Student: The surface this minibinder covers has a helical patch beside two strands and the loop joining them. It belongs to a MerR family transcriptional regulator from Bacillales.

The target sequence is: MKISELSKWTGASVRSIRHYEAKKLISSKRLDNGYRDFDESAIEVIKTIQLYLGLGLTTDQIEGILDCKHHNPQPEMDELCEELLETYESKLNEINNQINLLDAVKHRLEEQVERFRERKAQHDKTGVQS

The starting binder is: SSLPEIIEEMYRILRLAEAALKSRSVNDMKRVLKIMDEFHSFLDERAANGDEDAKKLAFEFGPAHDDYHDELLIRKDDLEAAANQ

A model of the two together, with the target as the first chain:
């Protein structure tokens, strides 16, 4: 498929897709008509890259993860895997902190909504009872 | 069309792409993108009809063509996004 089609299907910008190709995270081939062609499997690879970027990984770390599936274990790969675990743990903790903060905000908003509803209900009853 | 004429047309198109990038005109970029797509369709048709020179030309100039085409898409999208803010 053309780069513009790949961009449409994944939501990734052409700039991002060019960056991923430059980092060798995806590849293309040249068709008989001279056009660059991306295999349909690139859609899933880009979606995976987007997921890992959303988890806080860099493109270099993502390259290491994608390479792990195709190489024998090496000392460098063991160290890289441990760094990825630390990255995952740090990101999980950050997200848990954000969830806790949002829960506190939600609770306070619920209290305010309930207070306004009580005042409105009391106002309506007072006007009717009079 | 002869090989020299096809090569001349390709260089003309690349110059149009460079001029469109310098002009920063979205309409010019869209026009050149269309011209580039039409030229590739022309080369593909000639290659399908057995024109080995058209096939070799497409492979030789493909990377430069792709780089200009991608840059036009990127710059066009950037300018459209800026205009909508």
């Amino acid at each position: 498929m053309k780069i513009s089609e790949l961009s449409k299907w994944t939501g990734a910008s052409v700039r991002s897709i060019r960056h991923y190709e430059a980092k060798k995270l995806i590849s293309s081939k040249r068709l008989d008509n001279g056009y660059r062609d991306f295999d349909e499997s690139a859609i899933e690879v880009i979606k995976t890259i987007q997921l890992y970027l959303g988890l806080g990984l860099t493109t270099d770390q993502i390259e290491g993860i994608l390479d792990c599936k195709h190489h024998n274990p090496q000392p460098e790969m063991d160290e890289l895997c441990e760094e990825l675990l630390e990255t995952y743990e740090s990101k999980l903790n950050e997200i848990n902190n954000q969830i806790n903060l949002l829960d506190a905000v939600k609770h306070r908003l619920e209290e305010q909504v309930e207070r306004f509803r009580e005042r409105k209900a009391q106002h309506d009853k007072t006007g009717v009872q009079s | 069309s002869s090989l020299p004429e096809i090569i001349e047309e390709m260089y003309r198109i690349l110059r149009l792409a460079e001029a469109a990038l310098k002009s920063r005109s979205v309409n010019d970029m869209k026009r050149v993108l269309k011209i580039m797509d039409e030229f590739h369709s022309f080369l593909d048709e000639r290659a399908a009809n057995g024109d080995e020179d058209a096939k070799k030309l497409a492979f030789e100039f493909g990377p430069a063509h792709d780089d200009y085409h991608d840059e036009l898409l990127i710059r066009k999208d950037d300018l459209e996004a800026a205009a909508n803010q």

How do they meet?

Tutor: Binder helix 3 runs across the target's Ile3, Val14 and four arginines, Arg15, Arg18, Arg30 and Arg36, while helix 2 reaches target Asn33 and Tyr35. Every verdict on binding, like every structure here, is computed rather than measured. Each step makes one mutation in the reference, the best design so far.

Student: What does G62W do in helix 3?

Tutor: Computed binding stays about level, so the reference stands. Binder Gly62 only grazes target Arg30 and Gly34. Tryptophan rests against Gly34, but that closer contact brings no clear benefit.

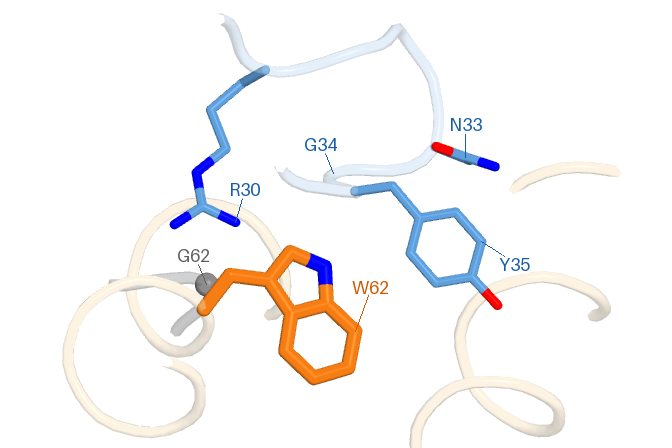
G62W near target Arg30, Asn33, Gly34 and Tyr35, with the old side chain gray, the new one orange and target residues blue. Each close-up shows one of several predicted models, with close polar atoms joined by dashes; a bond that most other predictions lack is treated as absent in the text.

Student: And I74M, farther along that helix?

Tutor: It is predicted to bind worse. Binder Ile74 lies against target Val14 and Arg15, and with methionine the binder cannot be placed reliably. A flexible chain may fill this spot less well than a branched one.

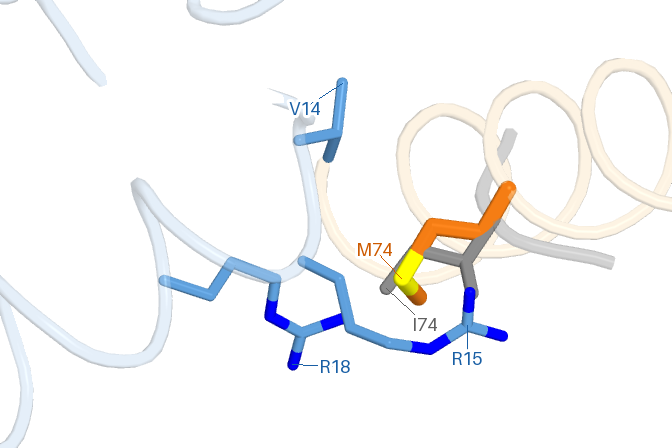
I74M beside target Val14, Arg15 and Arg18.

Student: What about a ring there, with I74Y?

Tutor: That is also inferior by the score, and its placement is uncertain. Both replacements are longer than isoleucine, which suggests that the surface at target Val14 and Arg15 prefers something compact. The binder keeps Ile74.

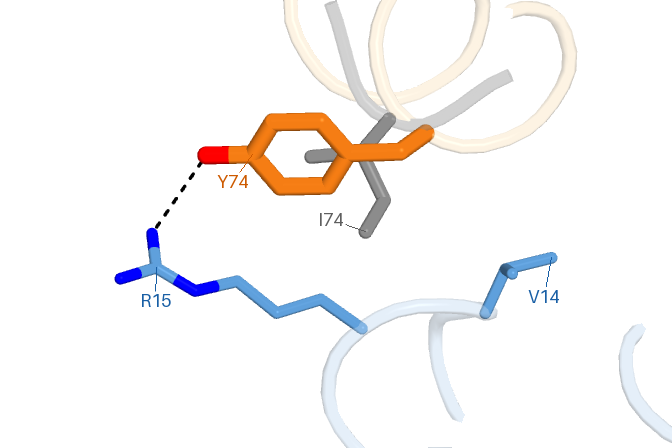
I74Y with target Val14 and Arg15.

Student: How does D37F fare in helix 2?

Tutor: Computed binding goes down. Binder Asp37 only brushes target Tyr35, and the variant has no dependable arrangement to inspect. So faint a contact does not explain the loss.

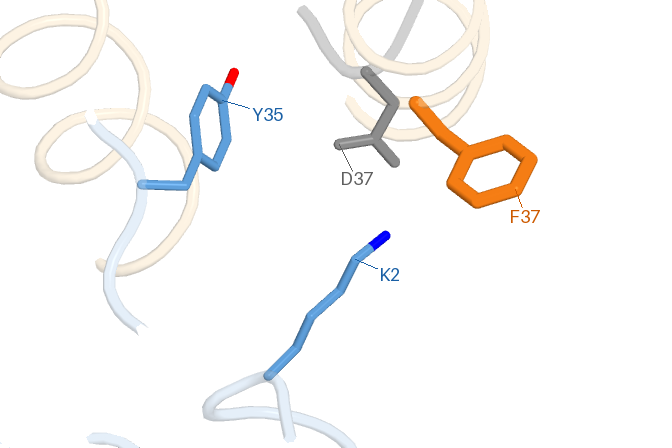
D37F near target Lys2 and Tyr35.

Student: What happens with F59A in helix 3?

Tutor: It is expected to hurt. The ring of binder Phe59 leans on target Arg30 and Asp32. Alanine is probably too short to cover that surface, though the modelled complex is too uncertain to show it.

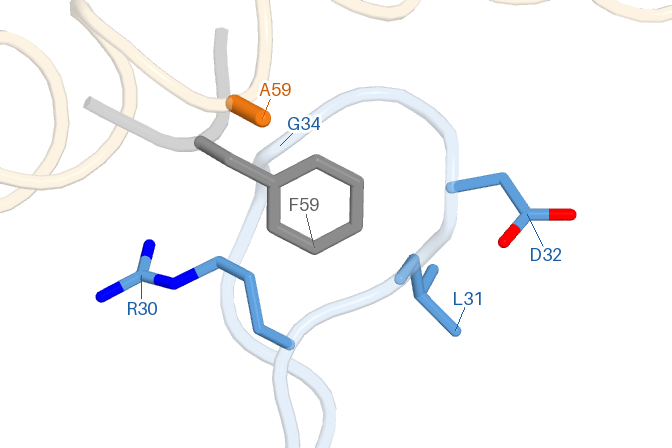
F59A facing target Arg30, Leu31, Asp32 and Gly34.

Student: And D70V, in the same helix?

Tutor: Computed binding goes up, making this the reference. Binder Asp70 contacts target Ile3 and forms salt bridges with Arg18 and Arg36, whereas valine keeps only Ile3. A nonpolar side chain may suit that isoleucine better, since burying a charge means stripping away its water.

The neighbours shift too. Binder Pro63 meets target Gly34, and binder Asp66 gains target Tyr35 while trading its packing against Arg36 for a hydrogen bond to that residue's backbone. Binder Phe59 loses target Arg30, and binder Asp67 loses its bridge to target Arg18.

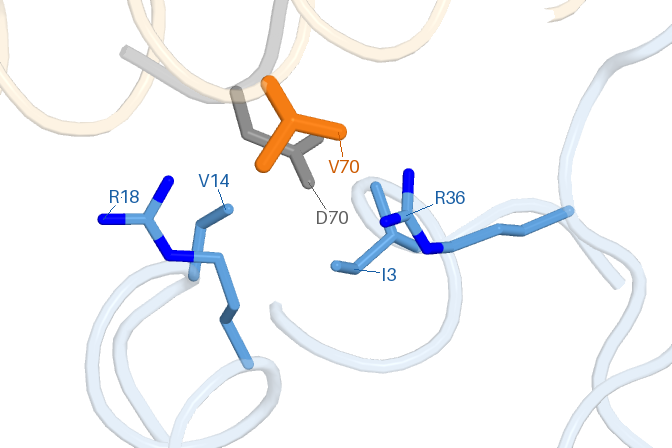
D70V among target Ile3, Val14, Arg18 and Arg36.

Student: One turn along, what does L73V do?

Tutor: The mutation is predicted to destabilize the complex. Binder Leu73 sits against target Val14, and the shorter valine may not reach it. With no trustworthy model of the variant, that remains an inference.

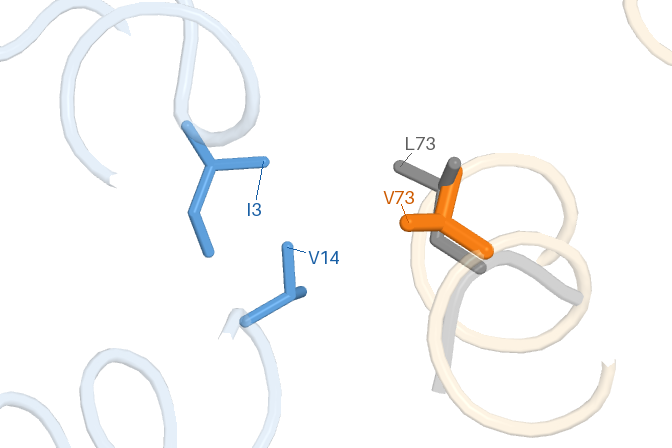
L73V near target Ile3 and Val14.

Student: How does F59M compare with the reference?

Tutor: The two are about equal by the score, so phenylalanine stays. In this reference binder Phe59 only skims target Asp32, and methionine does likewise. Given the earlier alanine result, nonpolar bulk may matter more here than a ring.

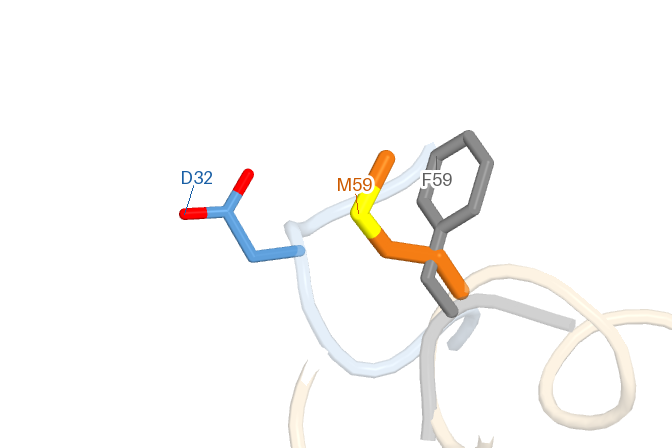
F59M next to target Asp32.

Student: What about D77E, toward the end of helix 3?

Tutor: It is predicted to bind better and is carried forward. Binder Asp77 hardly reaches target Val14. Glutamate, one carbon longer, fits against Ser13 and Val14 and hydrogen-bonds to the Val14 backbone. The charge is unchanged, so reach is the likely reason.

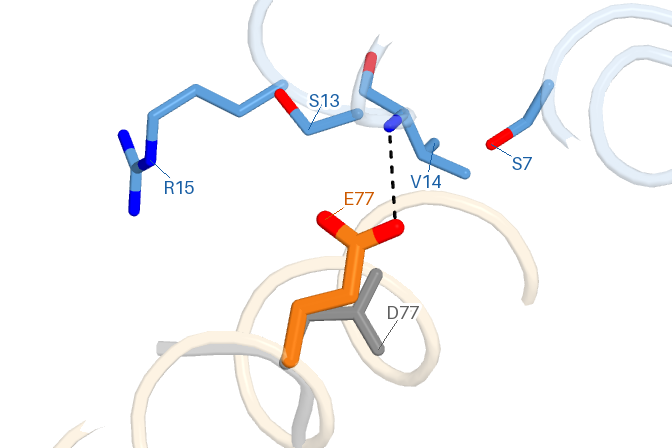
D77E with target Ser7, Ser13, Val14 and Arg15.

Student: What comes of D66F, in the middle of that helix?

Tutor: Computed binding goes down sharply. Binder Asp66 now forms salt bridges with target Arg30 and Arg36 and touches Tyr35. Phenylalanine cannot pair with those positive charges, which plausibly explains why no convincing complex emerges.

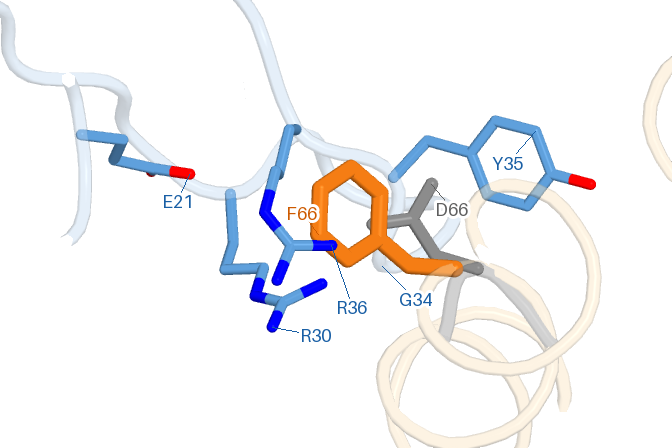
D66F, laid onto the earlier design's pose, with target Glu21, Arg30, Gly34, Tyr35 and Arg36.

Student: And K55Y, early in helix 3?

Tutor: It is far inferior by the score, and the binder's position becomes uncertain. Binder Lys55 has no consistent partner on the target, so the contacts leave this result unexplained.

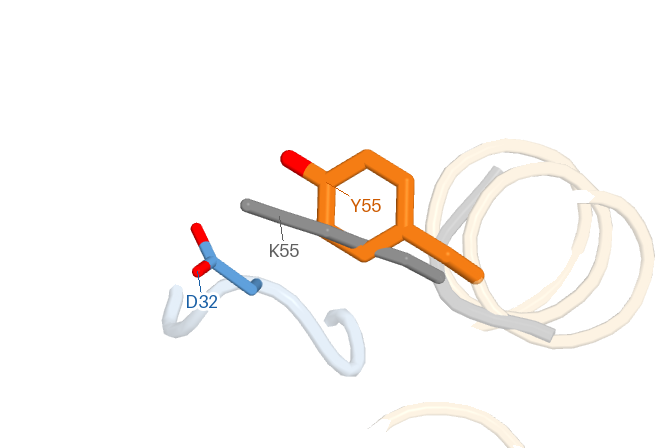
K55Y near target Asp32.

Student: How does D66A turn out?

Tutor: It is predicted to bind far worse, again without a reliable placement. Small alanine and bulky phenylalanine both fare badly here, pointing to the lost charge pairing with target Arg30 and Arg36 more than to size.

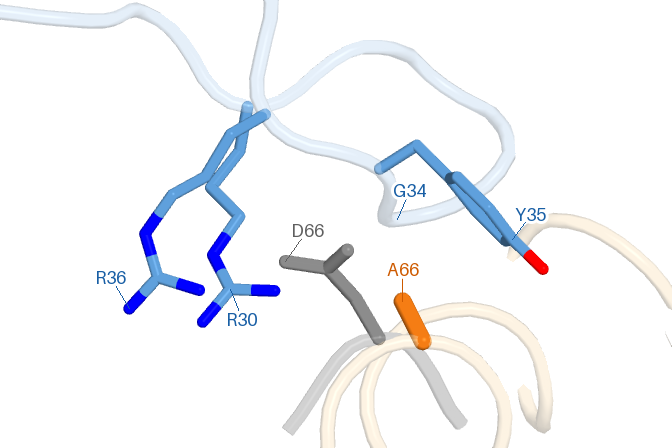
D66A facing target Arg30, Gly34, Tyr35 and Arg36.

Student: Back in helix 2, what does D44H do?

Tutor: This step is expected to hurt. Binder Asp44 hydrogen-bonds to target Asn33, while histidine makes only glancing contact. Binder His65 gains a hydrogen bond to target Tyr35, but that apparently does not offset a poorer fit at the loop.

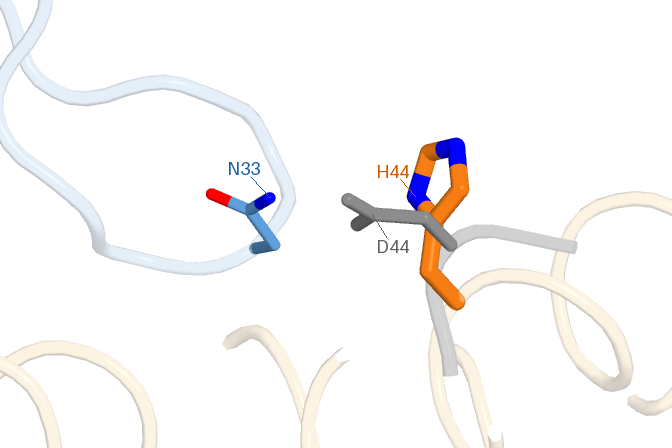
D44H beside target Asn33.

Student: And D44F?

Tutor: It is predicted to destabilize the complex greatly. Phenylalanine's side chain cannot hydrogen-bond to target Asn33, and no dependable structure shows where it goes. Together with histidine, it suggests that rigid rings fit poorly here.

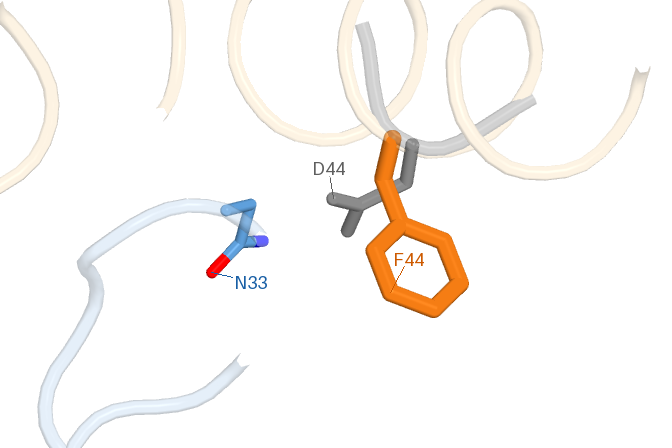
D44F next to target Asn33.

Student: What is the effect of P63A in helix 3?

Tutor: The variant is superior by the score and becomes the reference. Binder Pro63 presses against target Gly34, whereas alanine lightly touches Arg30, Asn33 and Gly34. Binder Phe59 now settles onto target Arg30, Asp32 and Gly34, although binder Asp44 and Ala58 lose their hold on target Asn33. Proline tends to distort helices, so alanine may let this one seat better.

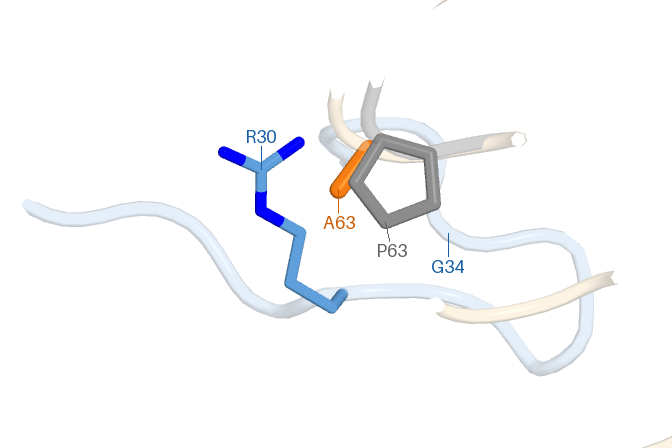
P63A with target Arg30 and Gly34.

Student: How about H40W in helix 2?

Tutor: Computed binding drops a long way. Binder His40 lies against target Asn33 and Tyr35 and hydrogen-bonds to the Asn33 backbone. Tryptophan keeps both contacts but lacks the bond. Binder Asp44 and Ala58 regain target Asn33, while binder Phe59 loses target Arg30, Asp32 and Gly34, so the larger ring may shift the whole binder.

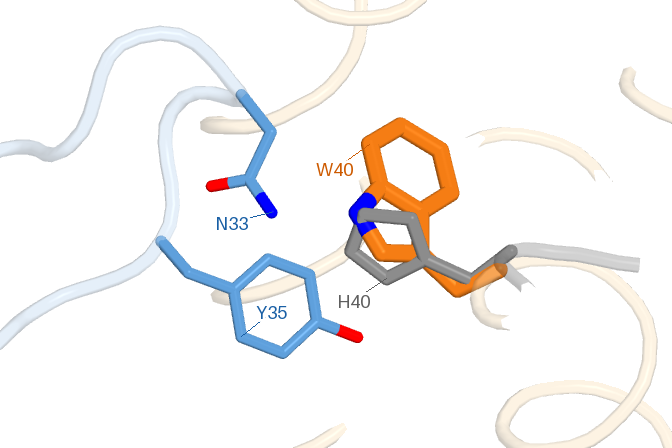
H40W, with the old binder laid onto the new pose, beside target Asn33 and Tyr35.

Student: What follows from D67G in helix 3?

Tutor: It is expected to hurt badly. In this reference binder Asp67 makes salt bridges with target Arg30 and Arg36. Glycine removes the charge and tends to loosen helices. Either could contribute, and the variant's structure is too uncertain to separate them.

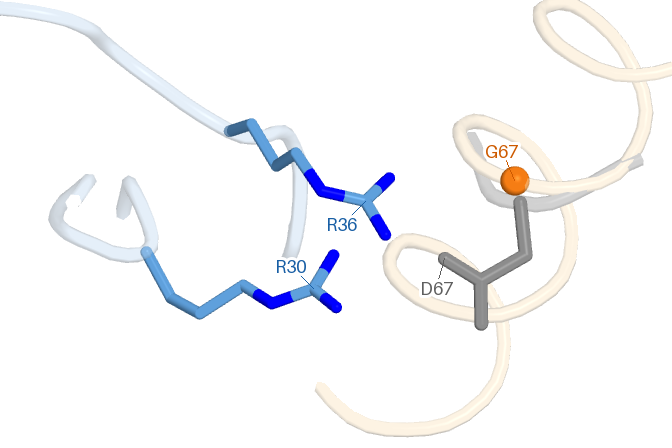
D67G, laid onto the earlier design's pose, with target Arg30 and Arg36.

Student: What does H40M do?

Tutor: Predicted binding is essentially unchanged, and the binder keeps His40. Methionine only grazes target Asn33 and Tyr35, while binder Ala63 closes on target Gly34. The backbone hydrogen bond thus seems dispensable, making bulk the likelier problem with tryptophan.

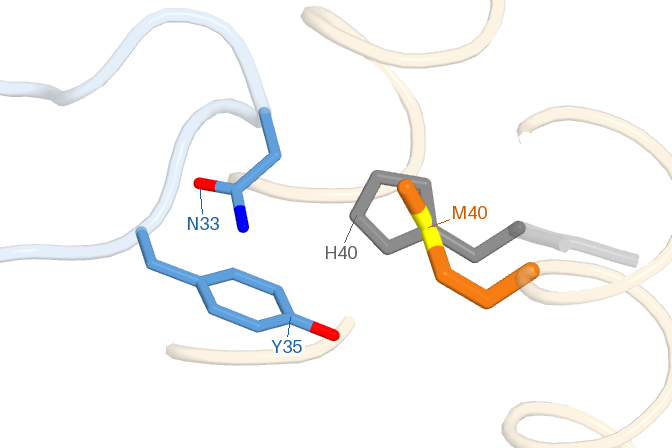
H40M near target Asn33 and Tyr35.

Student: And D44L?

Tutor: It is predicted to stabilize the complex and joins the reference. Binder Asp44 has no persistent target contact by now, whereas leucine nestles against target Asn33, and binder Ala63 meets target Gly34. Leucine may fit where rings do not, although the ring variants precede P63A, so the comparison is imperfect.

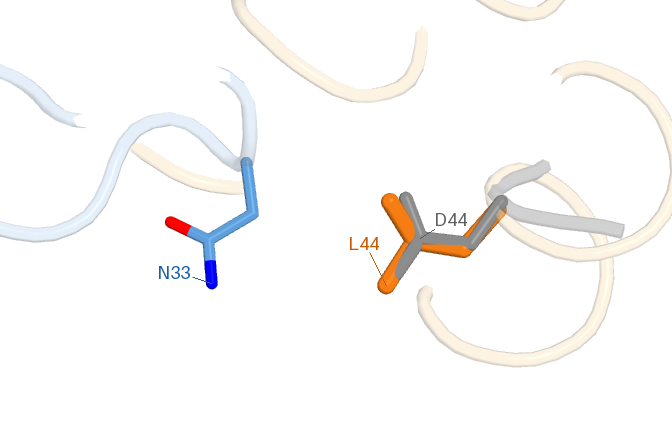
D44L beside target Asn33.

Student: Which design is best overall?

Tutor: The one carrying D70V, D77E, P63A and D44L. It is predicted to bind far better than the start, and its interface is modelled with confidence.

Its sequence is: SSLPEIIEEMYRILRLAEAALKSRSVNDMKRVLKIMDEFHSFLLERAANGDEDAKKLAFEFGAAHDDYHVELLIRKEDLEAAANQ

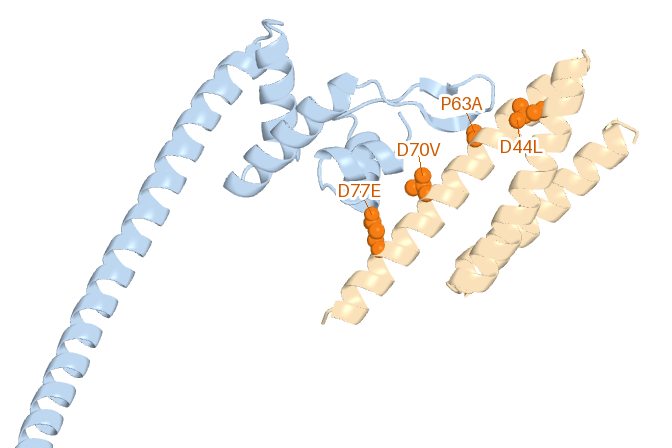
The whole final complex, with the target pale blue, the binder pale orange and side chains that differ from the start as orange spheres.

Student: So what does this target want from a binder?

Tutor: The predictions favor a helix that offers acids to the target's arginines. Binder Asp66 and Asp67 pair with target Arg30 and Arg36, and every replacement tried is very costly. Binder Glu71 and Asp78 pair with target Arg18 and Arg15 respectively, though no step tests them. At binder position 77, glutamate has the length to reach the backbone of target Val14 and Arg15.

Among those charges, the predictions favor branched nonpolar side chains: binder Val70 on target Ile3, and binder Leu73 and Ile74 on target Val14. Around the target's loop, they favor leucine at binder position 44, a sizeable nonpolar residue at 59, alanine over proline at 63, and histidine or methionine at 40, with binder His65 meeting target Tyr35.

In the binder, they argue against removing the acids at 66 and 67, shortening 59 or 73, lengthening 74, putting tryptophan at 40, and placing the rings tried at 37, 44 and 55.